Reading substitutions in a minibinder against a DUF7665 protein

The target is a DUF7665 domain-containing protein from Pseudomonadota, possibly a single domain of it: MSAPSEFQTPDARAFSADVGGALFRLGEADGKWQLRKIAWPYALIDVVAVSGSFTFRFELSQFPVQPPTAQLWDPEADAPLPQQHWPQSRGGRIRDVFRPDWQQGTALYLACDRVTIQTHPGWSTQMPARLWRNDGSIVQYLEELHVLLNSPDFSPPLVAATPACM

The starting binder has 79 residues: RRRRARRRRRARRERRYRRRVRLLQRIVEEFGDDLNPEELRKMLRIVRRILRRIREEGFDEGIIEEAEAFLRELERRAR

Predicted complex (target, then binder):
Amino acid sequence: MSAPSEFQTPDARAFSADVGGALFRLGEADGKWQLRKIAWPYALIDVVAVSGSFTFRFELSQFPVQPPTAQLWDPEADAPLPQQHWPQSRGGRIRDVFRPDWQQGTALYLACDRVTIQTHPGWSTQMPARLWRNDGSIVQYLEELHVLLNSPDFSPPLVAATPACM
Amino acid sequence: RRRRARRRRRARRERRYRRRVRLLQRIVEEFGDDLNPEELRKMLRIVRRILRRIREEGFDEGIIEEAEAFLRELERRAR
């Protein structure tokens, strides 16, 4: 399917423009993340960690007016990443963000995540600088993930995973 | 066996560095004069880091020459 003649919704066009922009592509060239594919309203993006990389499936409905929500993904199985392959936490921060029992693992506990924002209305007064803006970029979310996965808190999964980036 | 695995990992790193240089080149080709100074500074930092690693690893002269030529072009644009 080579022809991109199909109509795109405004949110899909905004996201396509975002990942085609210089900042997203500089992150790819810097080896921080890589777009795998877009299957609207989802996108698969790999984020590079201290060791290895992890695929995230973003749900992007109404992007960028609504923030994305993301979960750890197994791109080979096209399914949620089994918990034994999740990144581990030395100091607890990664455990606080990647919670298998939070929203049944379908969202990340981050100030820029749609589901987390929706469930914490007081955060707008407590940490306004970390919340999503209606003109936000996926780069905002990806930088948060990259900083986290390359922090001293990071520890590799309990079970070695199939490489997420091929 | 350990020696063969080391050679395969090194080859994968070299391919990744080549890909990263090509990605940066495509950004310059596509955006050209629309790249703002902060974007150019980021590109300079990335290319310099890649070149340092390529030299430390002792990879092929071709990738070093390619990265050096691109660095000179970026430096011209940043002046």

The site is a short, mostly helical stretch of the target, running from Gly20 to Gly31, with Gln34 on a nearby strand. It offers small residues (Gly21, Ala22, Ala29), hydrophobic leucines (Leu23, Leu26) and charged side chains (Arg25, Glu28, Asp30). The binder faces it with two helices. At the start, helix 1 contributes Arg20, Leu23, Leu24, Ile27, Glu30 and Phe31, and helix 2 contributes Glu39, Lys42, Met43, Ile46 and Arg49.

All structures and binding effects described here come from computation, and none has been checked by experiment. Each variant carries one substitution in the binder and is compared with the parent sequence, meaning the best design up to that point.

1. What does I46K, in helix 2 of the binder, do to the complex? It is predicted to destabilize it severely. In the parent sequence, binder Ile46 rests against target Asp30, whereas the lysine variant cannot be placed on the target with any certainty. A positive charge beside an aspartate may look attractive, but binder Arg20 and Arg49 already pair with that residue. A likely reading is that lysine crowds in more positive charge while giving up a compact hydrophobic surface. Ile46 stays.

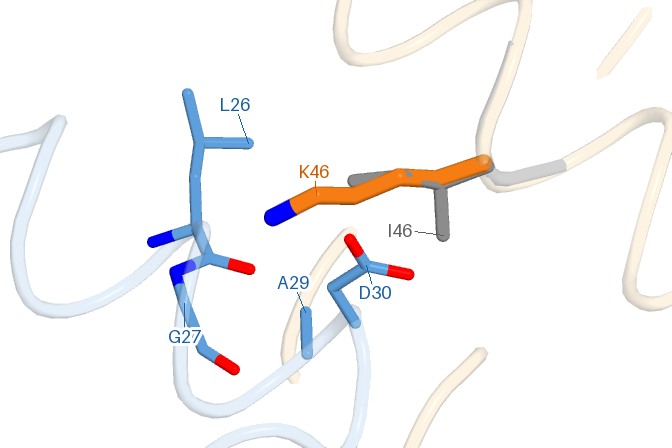
I46K, with the variant laid onto the parent's pose, showing the old side chain in gray, the new one in orange and target Leu26, Gly27, Ala29 and Asp30 in blue. Each close-up shows one of several predicted models, with close polar atoms joined by dashes; only those that persist from model to model count as bonds in the text.

2. How does the binder fare with E30W, in helix 1? The variant is expected to be a weaker binder. Binder Glu30 forms a salt bridge with target Arg25, while the tryptophan makes no consistent contact with the target. An aromatic ring can stack against an arginine, but the model shows no such pairing here, so the charge interaction appears to be lost with nothing in return. The substitution is dropped.

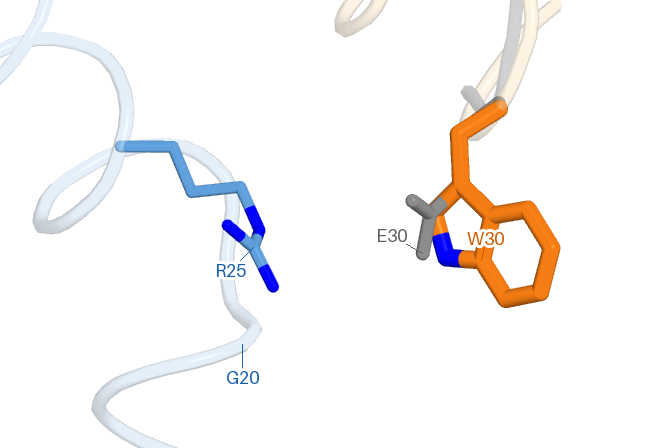
E30W, shown with target Gly20 and Arg25.

3. What follows from R20Y, nearer the start of helix 1? Predicted binding is sharply reduced. Binder Arg20 does several jobs in the parent sequence: it hydrogen-bonds to the backbone of target Ala29 and Asp30, lies against both residues, and forms a salt bridge with the Asp30 side chain. With tyrosine, no reliable binding arrangement emerges. Backbone carbonyls near the end of a helix are good partners for arginine's guanidinium group, and a neutral, rigid ring with a single hydroxyl probably cannot take its place. The binder keeps Arg20.

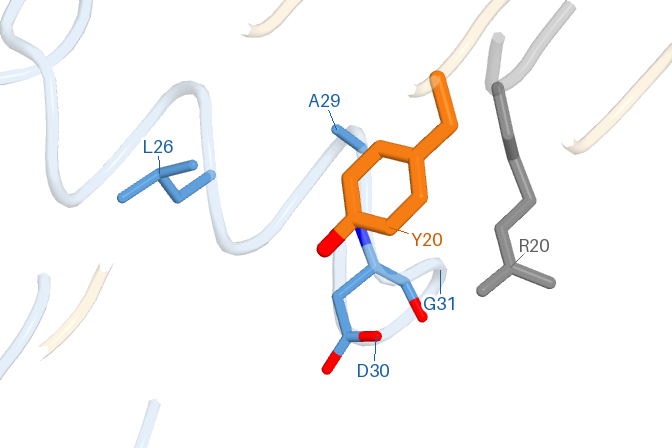
R20Y, shown with target Leu26, Ala29, Asp30 and Gly31.

4. What happens when F31W exchanges one aromatic residue for another in helix 1? The variant is expected to bind more weakly. Binder Phe31 lies over target Gly21 and Ala22, whose minimal side chains let a flat ring come close to the helix backbone. The tryptophan variant has no well-defined position on the target, so its contacts cannot be read. The larger indole may simply fit this patch less well. Phe31 is retained.

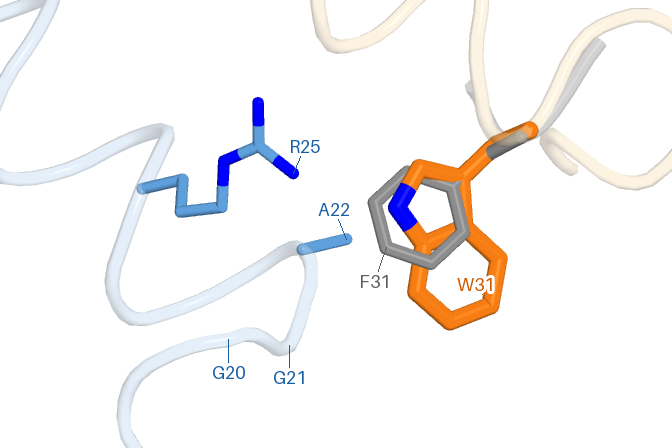
F31W, shown with target Gly20, Gly21, Ala22 and Arg25.

5. What is the effect of I27P, within helix 1? It is predicted to destabilize the complex greatly. Binder Ile27 sits against target Arg25 and Leu26, and with proline the model no longer settles on a trustworthy complex. Proline lacks the backbone NH needed for helical hydrogen bonding and tends to kink a helix. The damage therefore probably extends beyond the local contact to the helix that also carries binder Arg20 and Phe31. The parent sequence is unchanged.

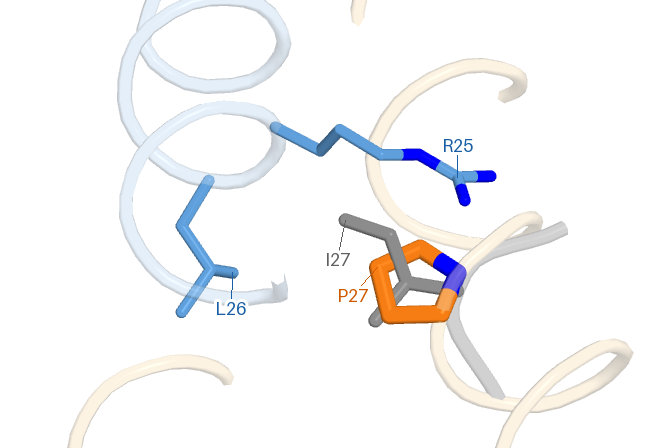
I27P, with the variant laid onto the parent's pose beside target Arg25 and Leu26.

6. Does shortening an acidic side chain in helix 1 with E30D make a difference? Yes, this variant is expected to be a much stronger binder. Binder Asp30 forms a salt bridge with target Arg25, just as Glu30 does, so the contacts alone do not explain the size of the gain. Aspartate has one less methylene group, and it may hold the charge at a better distance or lose less freedom on pairing. E30D is carried forward, and this variant becomes the parent sequence.

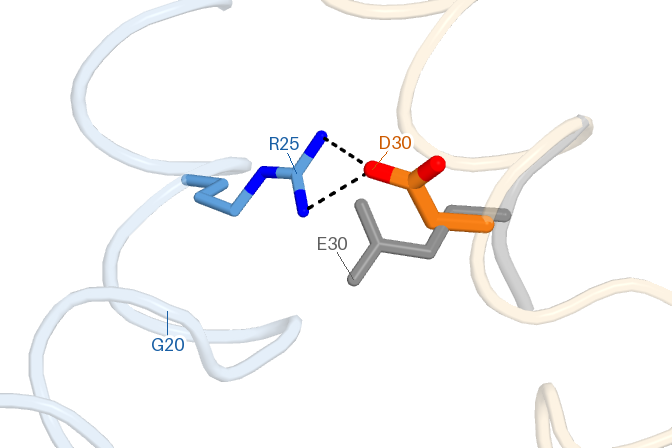
E30D, shown with target Gly20 and Arg25.

7. How does the new parent sequence respond to I27T, in helix 1? Predicted binding is essentially unchanged. Binder Ile27 touches target Arg25 and Leu26, while the smaller threonine keeps Arg25, leaves Leu26 and meets Ala22. Elsewhere, binder Leu23 gains contact with target Arg25, and binder Ile46 with target Ala29. These adjustments may offset the lost bulk. The result also suggests that proline's trouble here lies mainly in its effect on the backbone. With no clear gain, Ile27 stays.

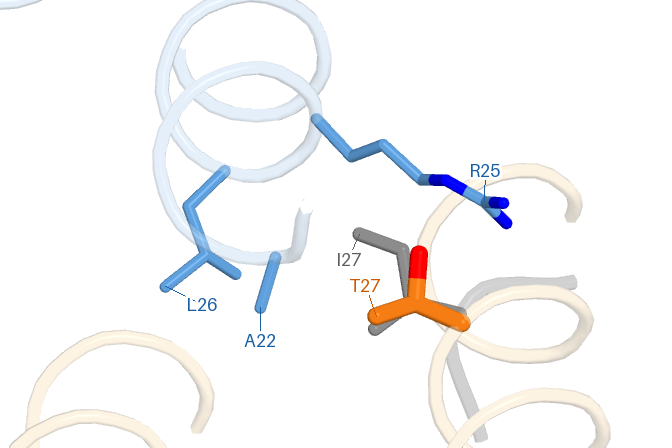
I27T, shown with target Ala22, Arg25 and Leu26.

8. What comes of F31L, which puts an aliphatic side chain in place of a ring in helix 1? The variant is expected to be a far weaker binder. Binder Phe31 covers target Gly21 and Ala22, but leucine reaches only Ala22. Hydrophobicity alone does not seem to be enough, since a branched side chain is less suited than a flat ring to lying along the backbone at a glycine. Together with the tryptophan result, this points to a preference for both the shape and the size of phenylalanine, which is kept.

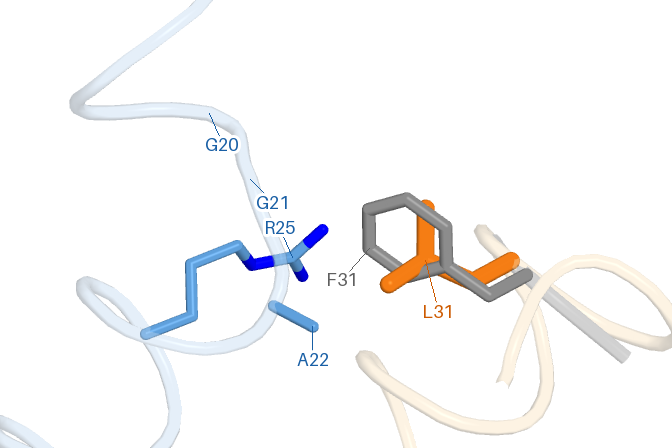
F31L, shown with target Gly20, Gly21, Ala22 and Arg25.

9. Where does R20L, in helix 1, leave the complex? It is predicted to destabilize it strongly. In the current parent sequence, binder Arg20 touches target Ala29, hydrogen-bonds to the backbone of Ala29 and Asp30, and pairs with the charge of that aspartate. The leucine variant yields no dependable model of the bound state. Leucine suits a helix and could in principle cover an alanine, but its side chain has neither charge nor hydrogen-bond donors. As with tyrosine, losing arginine's combined polar interactions is the likely cause. Arg20 remains.

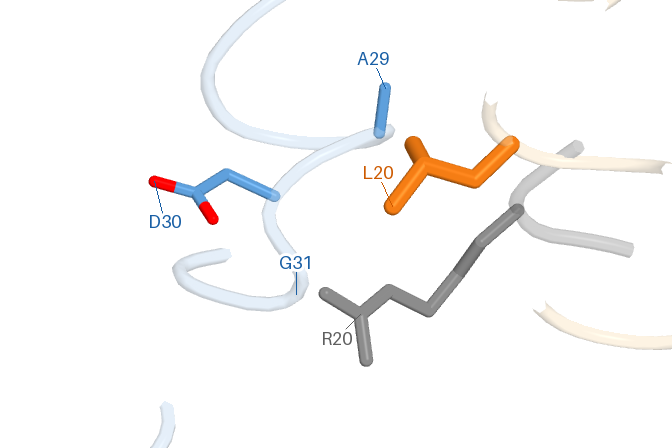
R20L, shown with target Ala29, Asp30 and Gly31.

10. What about R19T, at the neighboring position in helix 1? Predicted binding stays about the same. Binder Arg19 only grazes target Gln34, and threonine has no lasting contact with the target. Such a marginal interaction apparently contributes little. Adjacent residues in a helix point about a hundred degrees apart, which helps explain how two consecutive arginines can differ so much in importance. The substitution is not adopted.

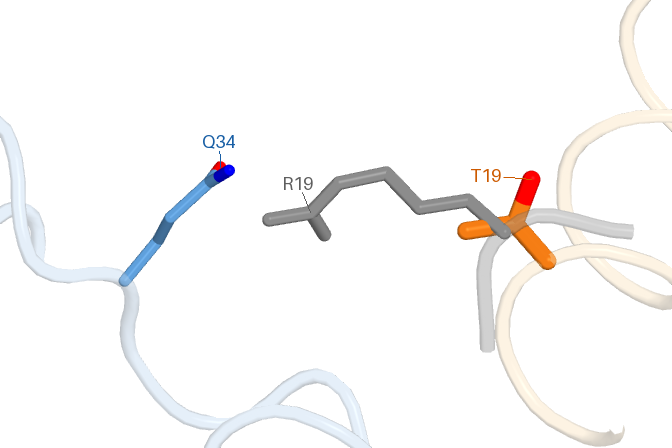
R19T, shown with target Gln34.

11. Does swapping one positive residue for another with R49K, in helix 2, matter? It does, and predicted binding is improved. Binder Arg49 forms a salt bridge with target Asp30, and Lys49 preserves it, so the contacts offer no direct explanation. Lysine's smaller charged group might fit more easily beside an aspartate that binder Arg20 also engages. Unlike I46K, this substitution puts lysine where a positive charge already sits. R49K joins E30D in the parent sequence.

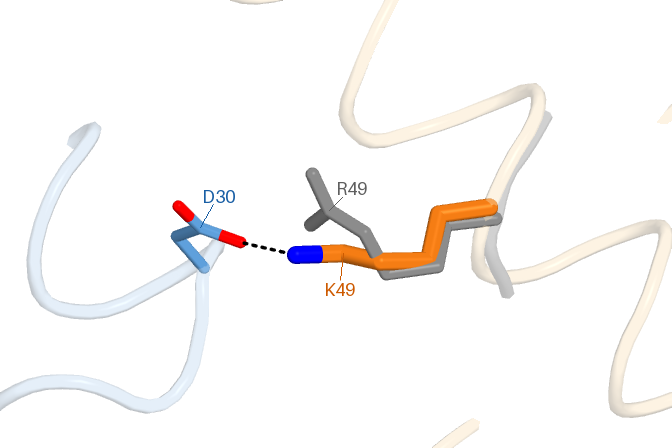
R49K, shown with target Asp30.

12. How does F31L behave now that the binder carries Lys49? Predicted binding is again greatly reduced. As before, the leucine touches target Ala22 but loses the contact that binder Phe31 makes with Gly21. The effects also spread: binder Leu23 leaves target Glu28 and binder Glu39 leaves target Leu26, while binder Ile46 picks up Leu26. This suggests that the ring helps set the position of both helices. The same outcome in two backgrounds strengthens the case for Phe31, which stays.

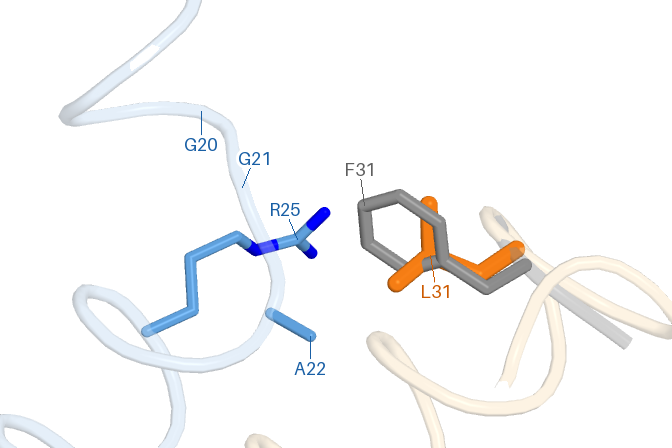
F31L in the Lys49 background, shown with target Gly20, Gly21, Ala22 and Arg25.

13. What does trimming a side chain in helix 2 with R53A achieve? The variant is expected to bind about as well as the parent sequence. Neither binder Arg53 nor the alanine is in regular contact with the target. Alanine is comfortable in a helix, and the positive charge removed here has no persistent partner across the interface, so there is presumably little to lose or gain. The parent sequence stands.

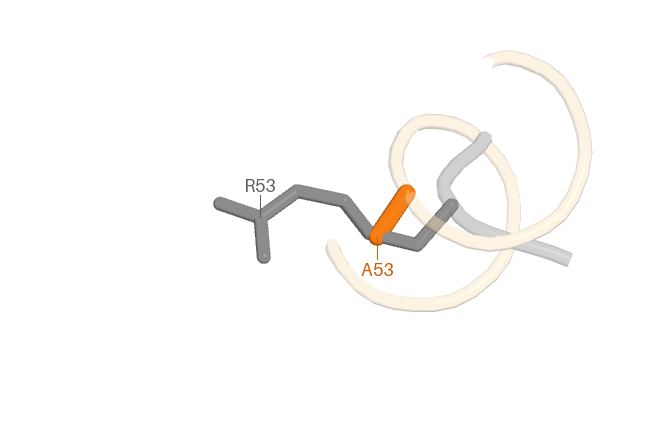
R53A, with no target residue near enough to be drawn.

14. What is the result of I46T, in helix 2? This variant is expected to be a much weaker binder. Binder Thr46 still touches target Asp30, as Ile46 does, but the surrounding contacts shift. Binder Leu23 loses target Glu28, binder Lys42 loses target Leu23, and binder Glu39 moves from target Leu26 to target Leu23, while binder Ile27 gains target Ala22. Since both lysine and threonine fare poorly here, isoleucine's hydrophobic bulk probably helps seat the binder. The exchange tolerated at binder position 27 is costly at position 46, and it is discarded.

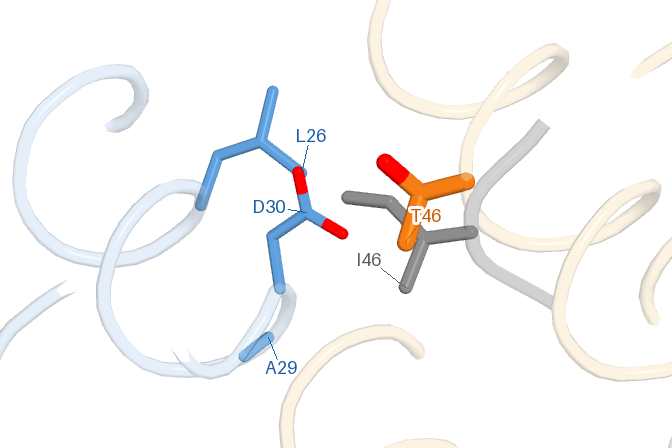
I46T, shown with target Leu26, Ala29 and Asp30.

15. What changes with I27V, which removes one carbon from a side chain in helix 1? Predicted binding is effectively unchanged. Binder Val27 meets target Arg25 and Leu26, just as isoleucine does, consistent with this position accepting a smaller branched residue. Binder Arg20 loses its salt bridge with target Asp30 at no evident overall cost, hinting that much of that arginine's value lies in its backbone hydrogen bonds. Ile27 is kept.

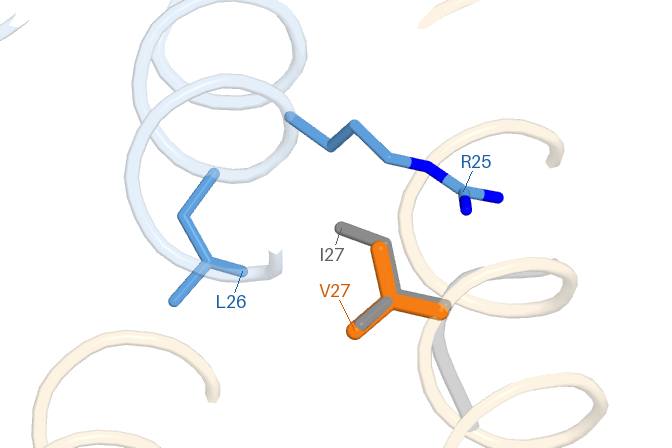
I27V, shown with target Arg25 and Leu26.

The best design overall carries E30D and R49K. It is expected to be a much stronger binder than the starting design, and its interface is modeled with confidence.

Its sequence is: RRRRARRRRRARRERRYRRRVRLLQRIVEDFGDDLNPEELRKMLRIVRKILRRIREEGFDEGIIEEAEAFLRELERRAR

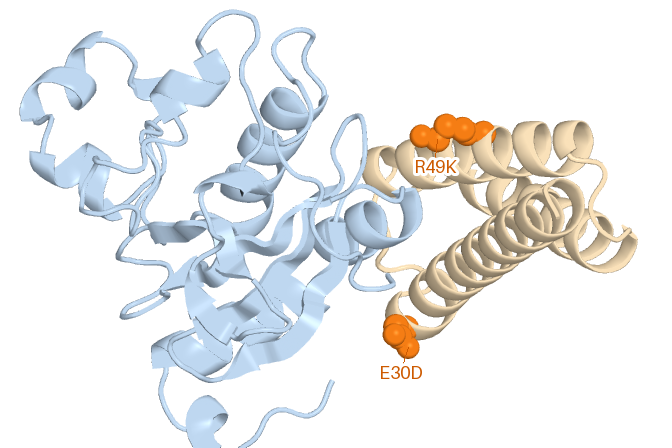
The whole final complex, with the target in pale blue, the binder in pale orange and the substituted binder side chains, Asp30 and Lys49, as orange spheres.

For this target, the predictions favor a hydrophobic center flanked by well-placed charges. On one side, they favor an acid at binder position 30 to pair with target Arg25, with aspartate well ahead of glutamate. On the other, they favor arginine at binder position 20 to hydrogen-bond to the backbone of target Ala29 and Asp30, and lysine over arginine at binder position 49 to pair with target Asp30. Both gains come from small changes to existing salt bridges.

For shape, the models prefer phenylalanine at binder position 31, over target Gly21 and Ala22, and isoleucine at binder position 46, beside target Asp30. Binder position 27 accepts isoleucine, valine or threonine, and positions 19 and 53 tolerate the smaller residues tried. Binder Leu23, Leu24, Glu39, Lys42 and Met43 complete the interface, mainly around target Leu26 and Ala29, but their preferences are untested. The predictions argue against replacing binder Arg20 with a neutral residue, trading the acid at position 30 for a bulky ring, using leucine or tryptophan at position 31, making position 46 polar or charged, and putting proline into helix 1 at position 27.